# Reading a minibinder interface through its substitutions

The target is a WXG100 family type VII secretion target protein from Mycobacteriales.

Target sequence: MAGVNADPSSLRTLRADIDRTQREIKQAIARTRGALRSAQWKDSMKDQFERELESTLRTLDAFDRNADQLKAHLDRKARELDQYLGR

Starting minibinder sequence: SEEEEALEEVIRVIRKGLRNLRFLLDELDELEEAPEEKEEEAEEEGDDESVRFLRTFLKYLRKLKSKYERLRDILEEAIERYKRRIRRIRARQ

Structure prediction before any mutation:
């Protein structure tokens, strides 16, 4: 990583960091859902909490789509800068 | 310059995402309250099986929150990095 100062590379590095974190988030969501299904709640609170959790997870899915748009934007700007710089 | 303009646009898009991400982190914080309260009730009742399951669930919910916190940190650091780059570009002119 010795001193290369190319903004297209920096944009692509950010894109990769976002992408890796999104994959870890998808795994964490799956584990959270699995743990809730295994929980030994013995009253109606579980059903209400499951609805609240799923509502929140849908909001997270919407944010995930916004992150995908950011990644696409970073890719486009990296390509535009490569063309501007003659690369 | 085109590099300066591209970075300014990237910063604007990141800031929009950060507003949504911060709201989401607040929602995740609030979501912990019910299972924490239920864990305390199960402890008081001596329901060790429920305590164990709720602690495992909270562990995963907190891990999920930490991944979004890491994403926030990545985005905030990127904004500062690109702001510094813009200042360097302007200083050369």

Every structure and outcome here is a computer prediction, and none has been checked by experiment.

## 1. Candidate E49D

What happens when E49D shortens an acidic side chain in the binder's second helix? Predicted binding is unchanged. Glu49 rests against the target's Gln40, which the shorter aspartate only grazes, so that contact seems to matter little. The starting sequence remains the best design so far.

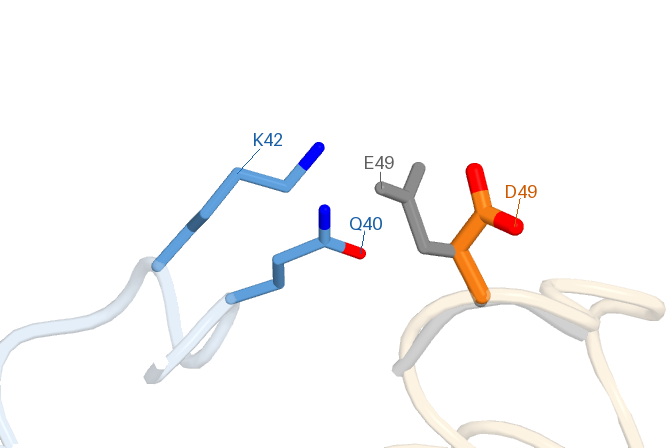
E49D beside the target's Gln40 and Lys42, with the old side chain in gray, the new one in orange and target residues in blue. Here and below, any dashes link polar atoms that lie close in one sampled model; only those that persist from model to model count as bonds in the text.

## 2. Candidate L64F

How does the second helix respond to the aromatic ring of L64F? This candidate is predicted to bind much more weakly and is set aside. Leu64 fits against the target's Ala28 and Ile29, whereas phenylalanine meets the target's Leu60 instead. The binder's Asn20 also loses the target's Phe63. Both side chains are hydrophobic, so the trouble is probably size and shape.

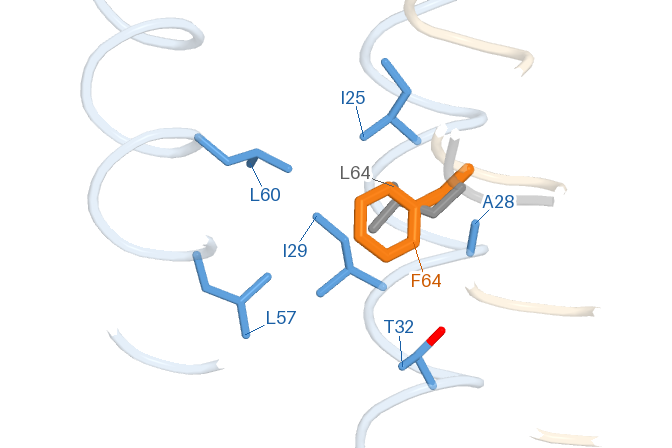
L64F among the target's Ile25, Ala28, Ile29, Thr32, Leu57 and Leu60.

## 3. Candidate K38P

What does K38P do in the binder's first helix? It is expected to hurt, so lysine stays. Lys38 lies against the target's Trp41 and forms a salt bridge with its Asp43. Proline gives up both and only brushes the target's Met45. Lost packing may be responsible, as may proline's tendency to disrupt a helix.

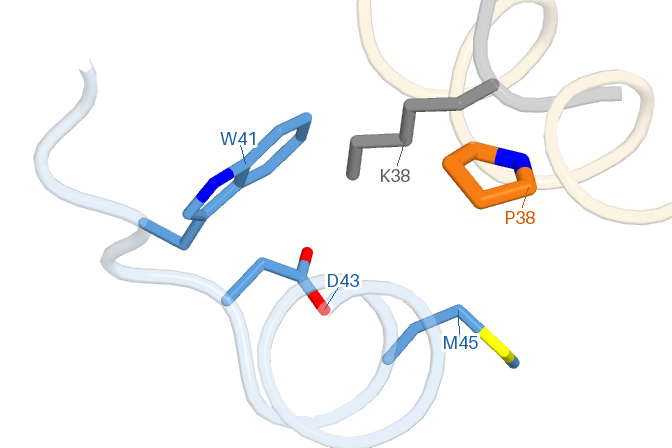
K38P with the target's Trp41, Asp43 and Met45.

## 4. Candidate L71H

How does L71H fare in the second helix? Predicted binding is reduced, and the substitution is dropped. Leu71 nestles among the target's Ile18, Thr21 and Phe63, and histidine loses Thr21. The binder's Asn20 and Lys67 also part from the target's Phe63 and Ile25, respectively. A flat, polar ring seems a poor match for this largely hydrophobic patch.

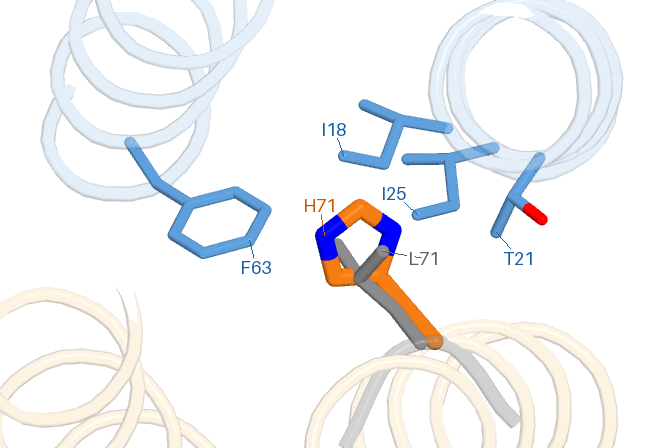
L71H with the target's Ile18, Thr21, Ile25 and Phe63.

## 5. Candidate L71Y

What about a larger ring at the same position, with L71Y? The candidate is predicted to bind more weakly, so leucine stays. Tyrosine keeps leucine's contacts with the target's Ile18, Thr21 and Phe63. However, the binder's Asn20, Glu49 and Lys67 lose the target's Phe63, Gln40 and Ile25, respectively. The ring may reach the right partners while disturbing the wider fit.

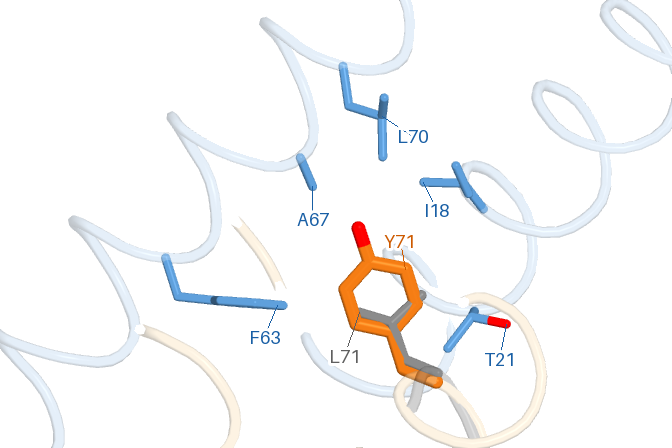
L71Y with the target's Ile18, Thr21, Phe63, Ala67 and Leu70.

## 6. Candidate L64G

What follows when L64G removes a side chain altogether? Predicted binding is greatly reduced, and the candidate is discarded. Leucine's packing against the target's Ala28 and Ile29 has no replacement to inspect, because the complex cannot be placed reliably. Glycine probably leaves a cavity and loosens the helix. Together with L64F, this suggests that the site needs a hydrophobic side chain close to leucine's size.

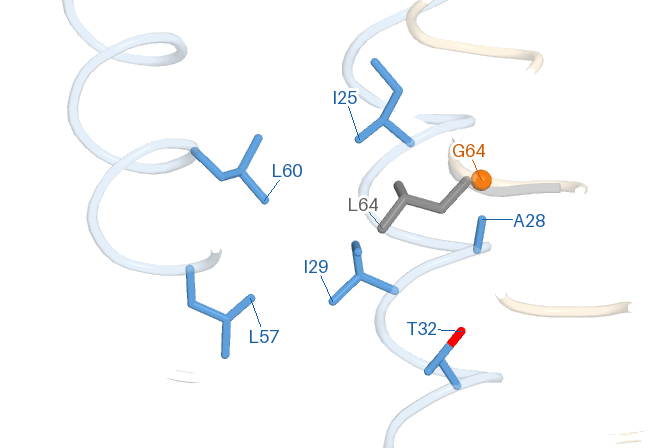
L64G among the target's Ile25, Ala28, Ile29, Thr32, Leu57 and Leu60.

## 7. Candidate A6R

What is the effect of A6R, which puts a long, charged side chain early in the first helix? It is expected to hurt badly and is not kept. Ala6 sits against the target's Leu81. Arginine trades this for a salt bridge with the target's Glu80, but presses against the like-charged Lys77 beside it.

Elsewhere, the binder's Val10 and Asn20 lose the target's Leu11 and Phe63, and the binder's Tyr82 loses its hydrogen bond to the backbone of the target's Ser10. Bulk and repulsion apparently outweigh the new salt bridge.

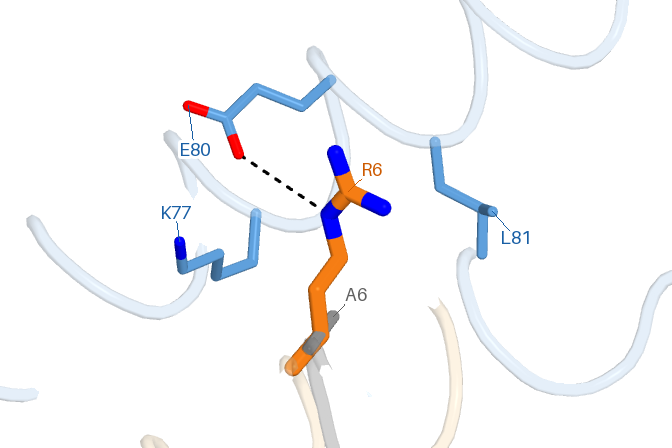
A6R with the target's Lys77, Glu80 and Leu81.

## 8. Candidate L71Q

How does a flexible, polar side chain perform in L71Q? Predicted binding is reduced, leaving the starting sequence in place. Glutamine retains the target's Thr21 and Phe63 but loses Ile18, and the binder's Asn20 again leaves Phe63. Histidine, tyrosine and glutamine all bring polar groups and a different shape, which suggests that this patch prefers leucine's compact, nonpolar branch.

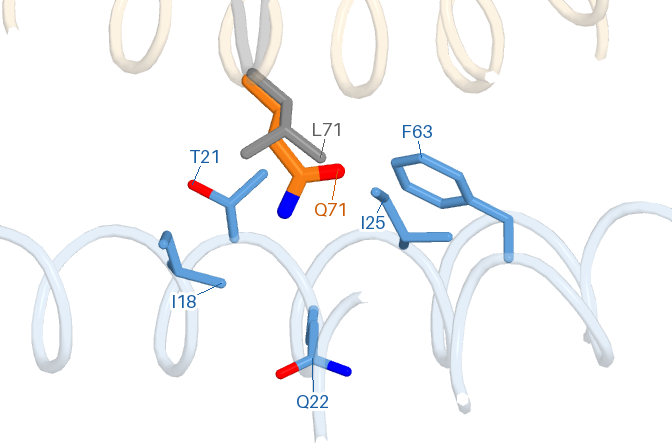
L71Q with the target's Ile18, Thr21, Gln22, Ile25 and Phe63.

## 9. Candidate E27F

What comes of exchanging a charge for a ring in the first helix, with E27F? This candidate is predicted to bind more weakly and is not adopted. Glu27 only skims the target's Thr56 and Thr59, while phenylalanine settles against Thr56, and the binder's Arg85 gains the target's Asp7. Yet the binder's Leu31 loses the target's Glu52 and Leu53, and the binder's Glu49 loses the target's Gln40. The ring may gain its contact at its neighbor's expense.

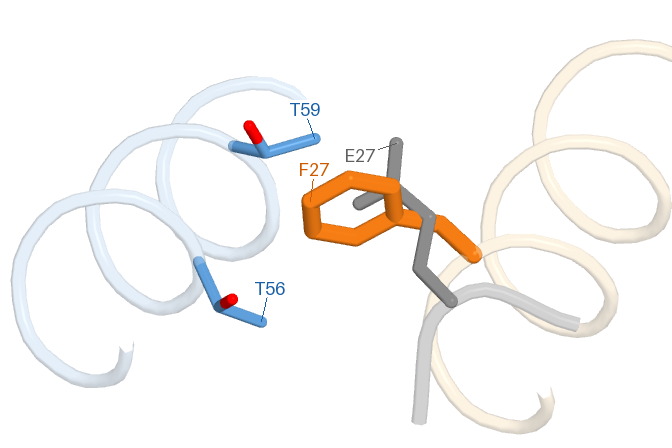
E27F with the target's Thr56 and Thr59.

## 10. Candidate F53T

What happens when F53T puts a small, polar residue in the second helix? Predicted binding is improved, making this the best design so far. Phe53 lies against the target's Ser38, Ala39 and Gln40. Threonine keeps Ser38 and Ala39 and forms a hydrogen bond to the Gln40 backbone.

The binder's Ala34 also gains the target's Trp41, although the binder's Glu41 nears the like-charged Asp43 of the target. A target loop with available backbone groups plausibly suits a small hydrogen-bonding partner better than a ring.

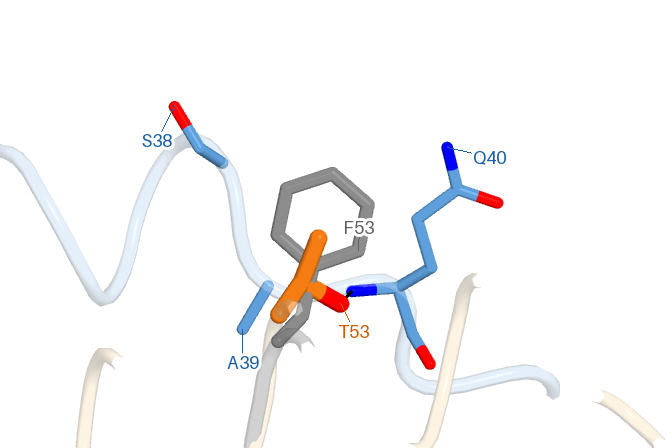
F53T with the target's Ser38, Ala39 and Gln40.

## 11. Candidate E2V

With Thr53 in place, what does E2V do at the start of the first helix? Predicted binding stays about the same, so glutamate remains. Both side chains lean on the target's Tyr84, suggesting that this contact does not depend on charge.

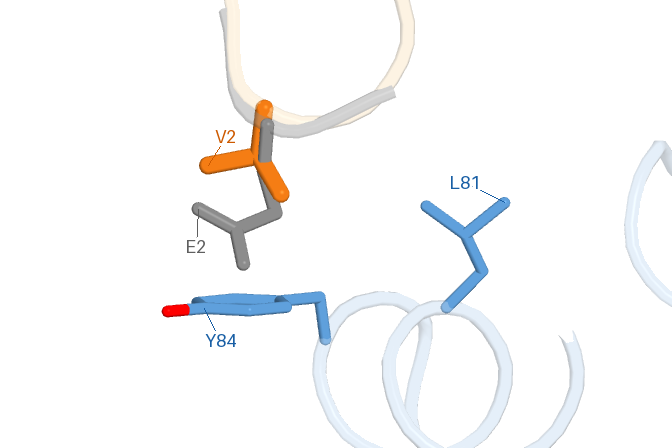
E2V with the target's Leu81 and Tyr84.

## 12. Candidate R88A

What does trimming a side chain late in the second helix do, as in R88A? It is expected neither to help nor to hurt, and is not carried forward. Arg88 only grazes the target's Gly3, and alanine has no lasting partner. There seems to be little here to lose.

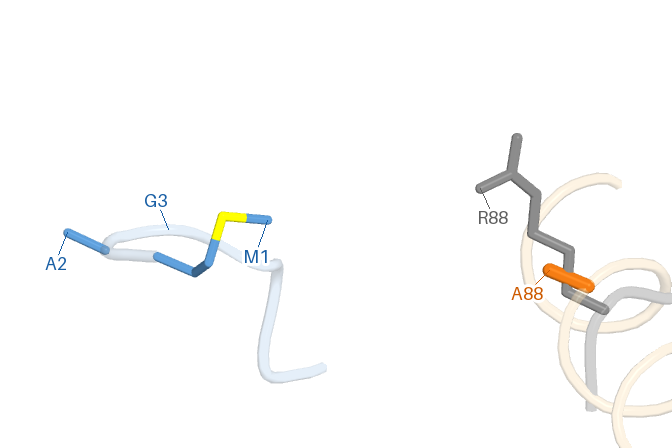
R88A near the target's Met1, Ala2 and Gly3.

## 13. Candidate K38I

How does the branched, nonpolar side chain of K38I fare? Predicted binding is essentially unchanged, and lysine is retained. Isoleucine keeps the target's Trp41 but gives up the salt bridge to its Asp43. The binder's Arg81 gains a hydrogen bond to the target's Ser10, while the binder's Ala34 loses Trp41.

The salt bridge therefore looks dispensable. The earlier cost of proline more likely came from losing Trp41 or straining the helix, though that candidate lacked F53T.

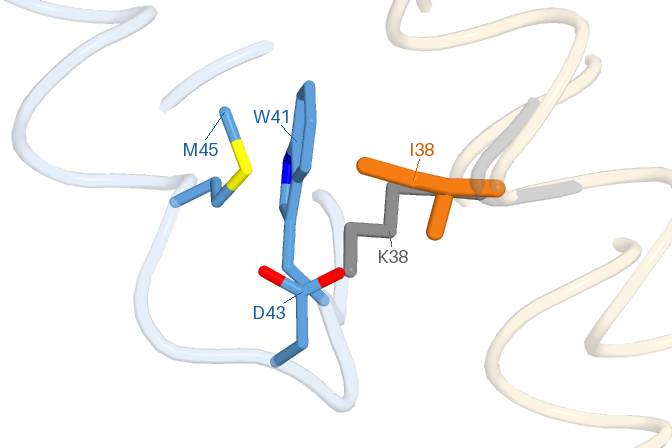
K38I with the target's Trp41, Asp43 and Met45.

## 14. Candidate E9S

What is the result of E9S in the first helix? Predicted binding holds steady, and the best design so far stands. Glu9 rests on the target's His73 and forms a salt bridge with its Lys77, whereas serine makes a hydrogen bond to His73. One polar interaction may be standing in for another.

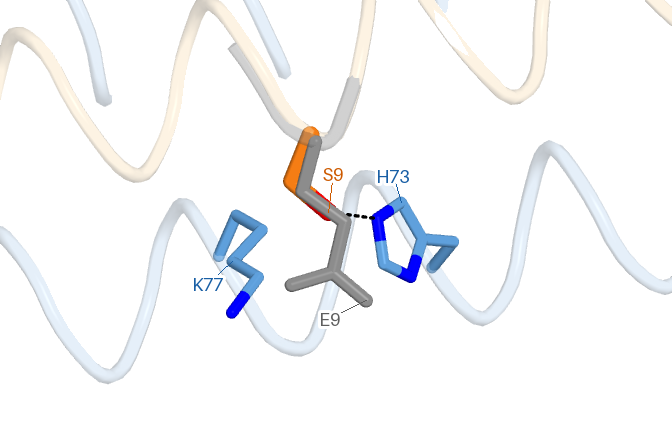
E9S with the target's His73 and Lys77.

## 15. Candidate R85K

What changes when R85K swaps one positive side chain for another in the second helix? Predicted binding hardly moves, so arginine stays. Arg85 only brushes the target's Ala6, while lysine lies against the target's Asp7 and forms a salt bridge with it. At the interface's edge, competition from water may make that pairing worth little.

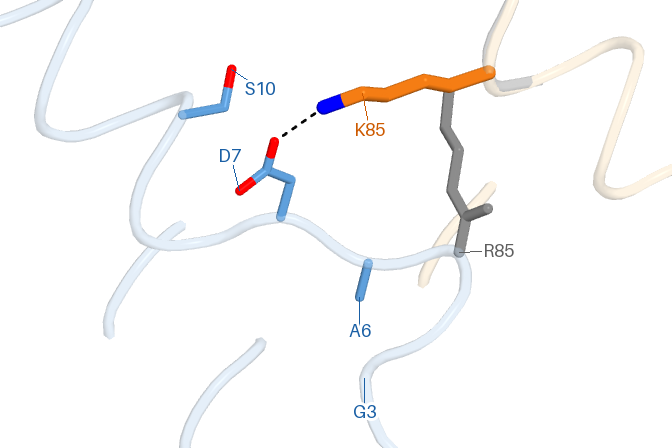
R85K with the target's Gly3, Ala6, Asp7 and Ser10.

## 16. Candidate F57W

How does the second helix take the larger ring of F57W? The candidate is predicted to bind more tightly and becomes the best design so far, carrying F53T+F57W. Like phenylalanine, tryptophan meets the target's Thr32, Ala35, Leu36 and Phe49, but it exchanges the target's Leu53 for Trp41.

Around it, the binder's Thr53 gains Trp41, and the binder's Glu27 now touches and hydrogen-bonds to the target's Thr59. The binder's Ala34 and Pro35 lose Trp41, and its Leu31 loses Phe49. The broader ring probably fills this hydrophobic hollow more completely, although the surrounding rearrangement may contribute.

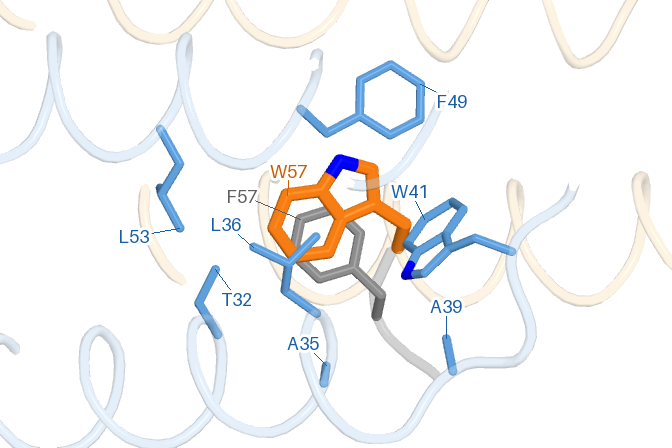
F57W among the target's Thr32, Ala35, Leu36, Ala39, Trp41, Phe49 and Leu53.

## 17. Candidate E2V

How does E2V behave with Trp57 present? Predicted binding is again unchanged, and the substitution is left out. Valine keeps glutamate's contact with the target's Tyr84. The binder's Glu3 loses the target's Ala6, with no evident cost.

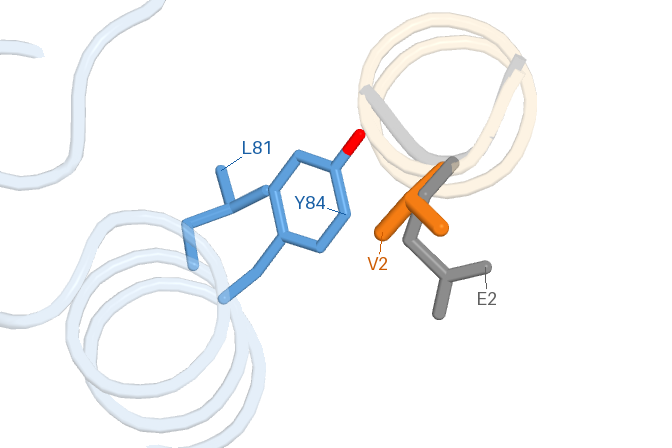
E2V beside the target's Leu81 and Tyr84.

## 18. Candidate R85Q

What happens when R85Q removes a positive charge? The candidate is predicted to bind about as tightly as before, so arginine remains. In this design, Arg85 hydrogen-bonds to the backbone of the target's Asn5, whereas glutamine only skims the target's N-terminal stretch. As with lysine, the particular polar contact seems unimportant.

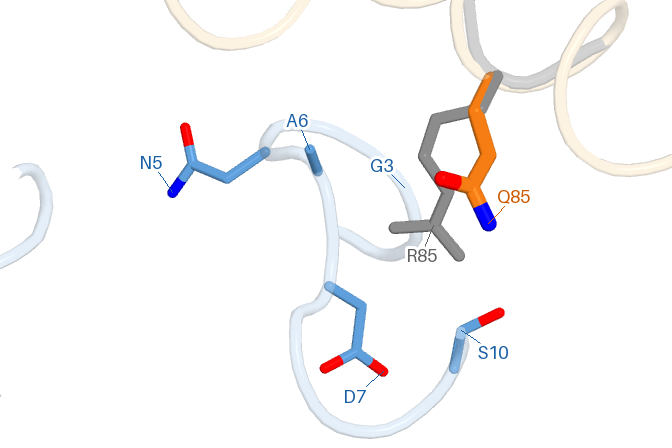
R85Q with the target's Gly3, Asn5, Ala6, Asp7 and Ser10.

## 19. Candidate D47K

What does reversing a charge in the binder's loop do, with D47K? Predicted binding is about the same, and aspartate is kept. Asp47 forms a salt bridge with the target's Lys42, while lysine finds no stable partner. An exposed pairing between loops may contribute little.

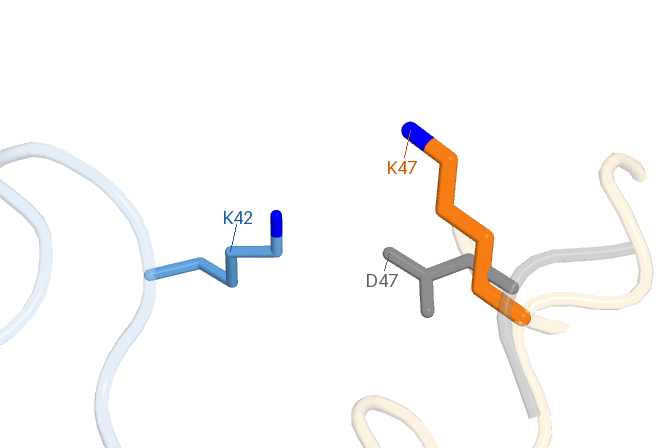
D47K near the target's Lys42.

## What this target wants from a binder

The best design overall is F53T+F57W, which has a confidently modelled interface and is predicted to bind more tightly than the starting design.

Final sequence: SEEEEALEEVIRVIRKGLRNLRFLLDELDELEEAPEEKEEEAEEEGDDESVRTLRTWLKYLRKLKSKYERLRDILEEAIERYKRRIRRIRARQ

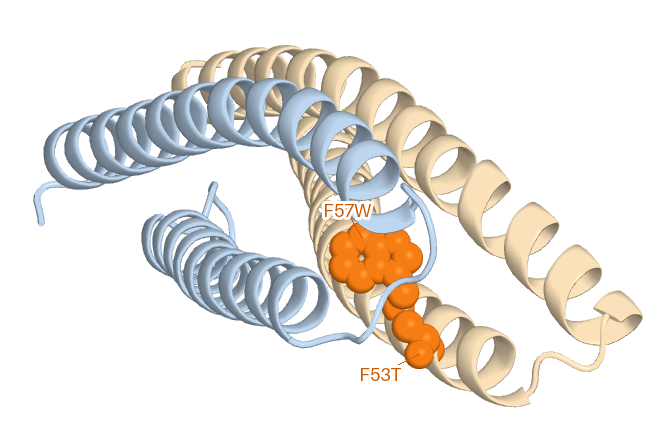
The whole final complex, with the target in pale blue, the binder in pale orange and the side chains that differ from the start as orange spheres.

The predictions favor closely fitted hydrophobic side chains along the binder's second helix. Leucine suits position 64, against the target's Ala28 and Ile29, and position 71, among its Ile18, Thr21 and Phe63. Position 57 favors tryptophan, which reaches the target's Trp41 and Phe49. Position 53 favors the small, polar threonine beside the target's loop, although its hydrogen bond to Gln40 is no longer seen once Trp57 is present.

In the first helix, small, nonpolar Ala6 suits the target's Leu81. The binder's Val10, Val13, Leu21, Leu24, Leu31, Tyr60, Tyr68 and Tyr82 also line the modelled interface, but their preferences are untested.

Binder positions 2, 9, 47, 49, 85 and 88 tolerate the substitutions tried, and position 38 accepts isoleucine. The predictions argue against arginine at 6, phenylalanine at 27, proline at 38, phenylalanine or glycine at 64, and polar or aromatic replacements at 71. Overall, they favor a well-matched shape in the hydrophobic core over extra salt bridges at its edges.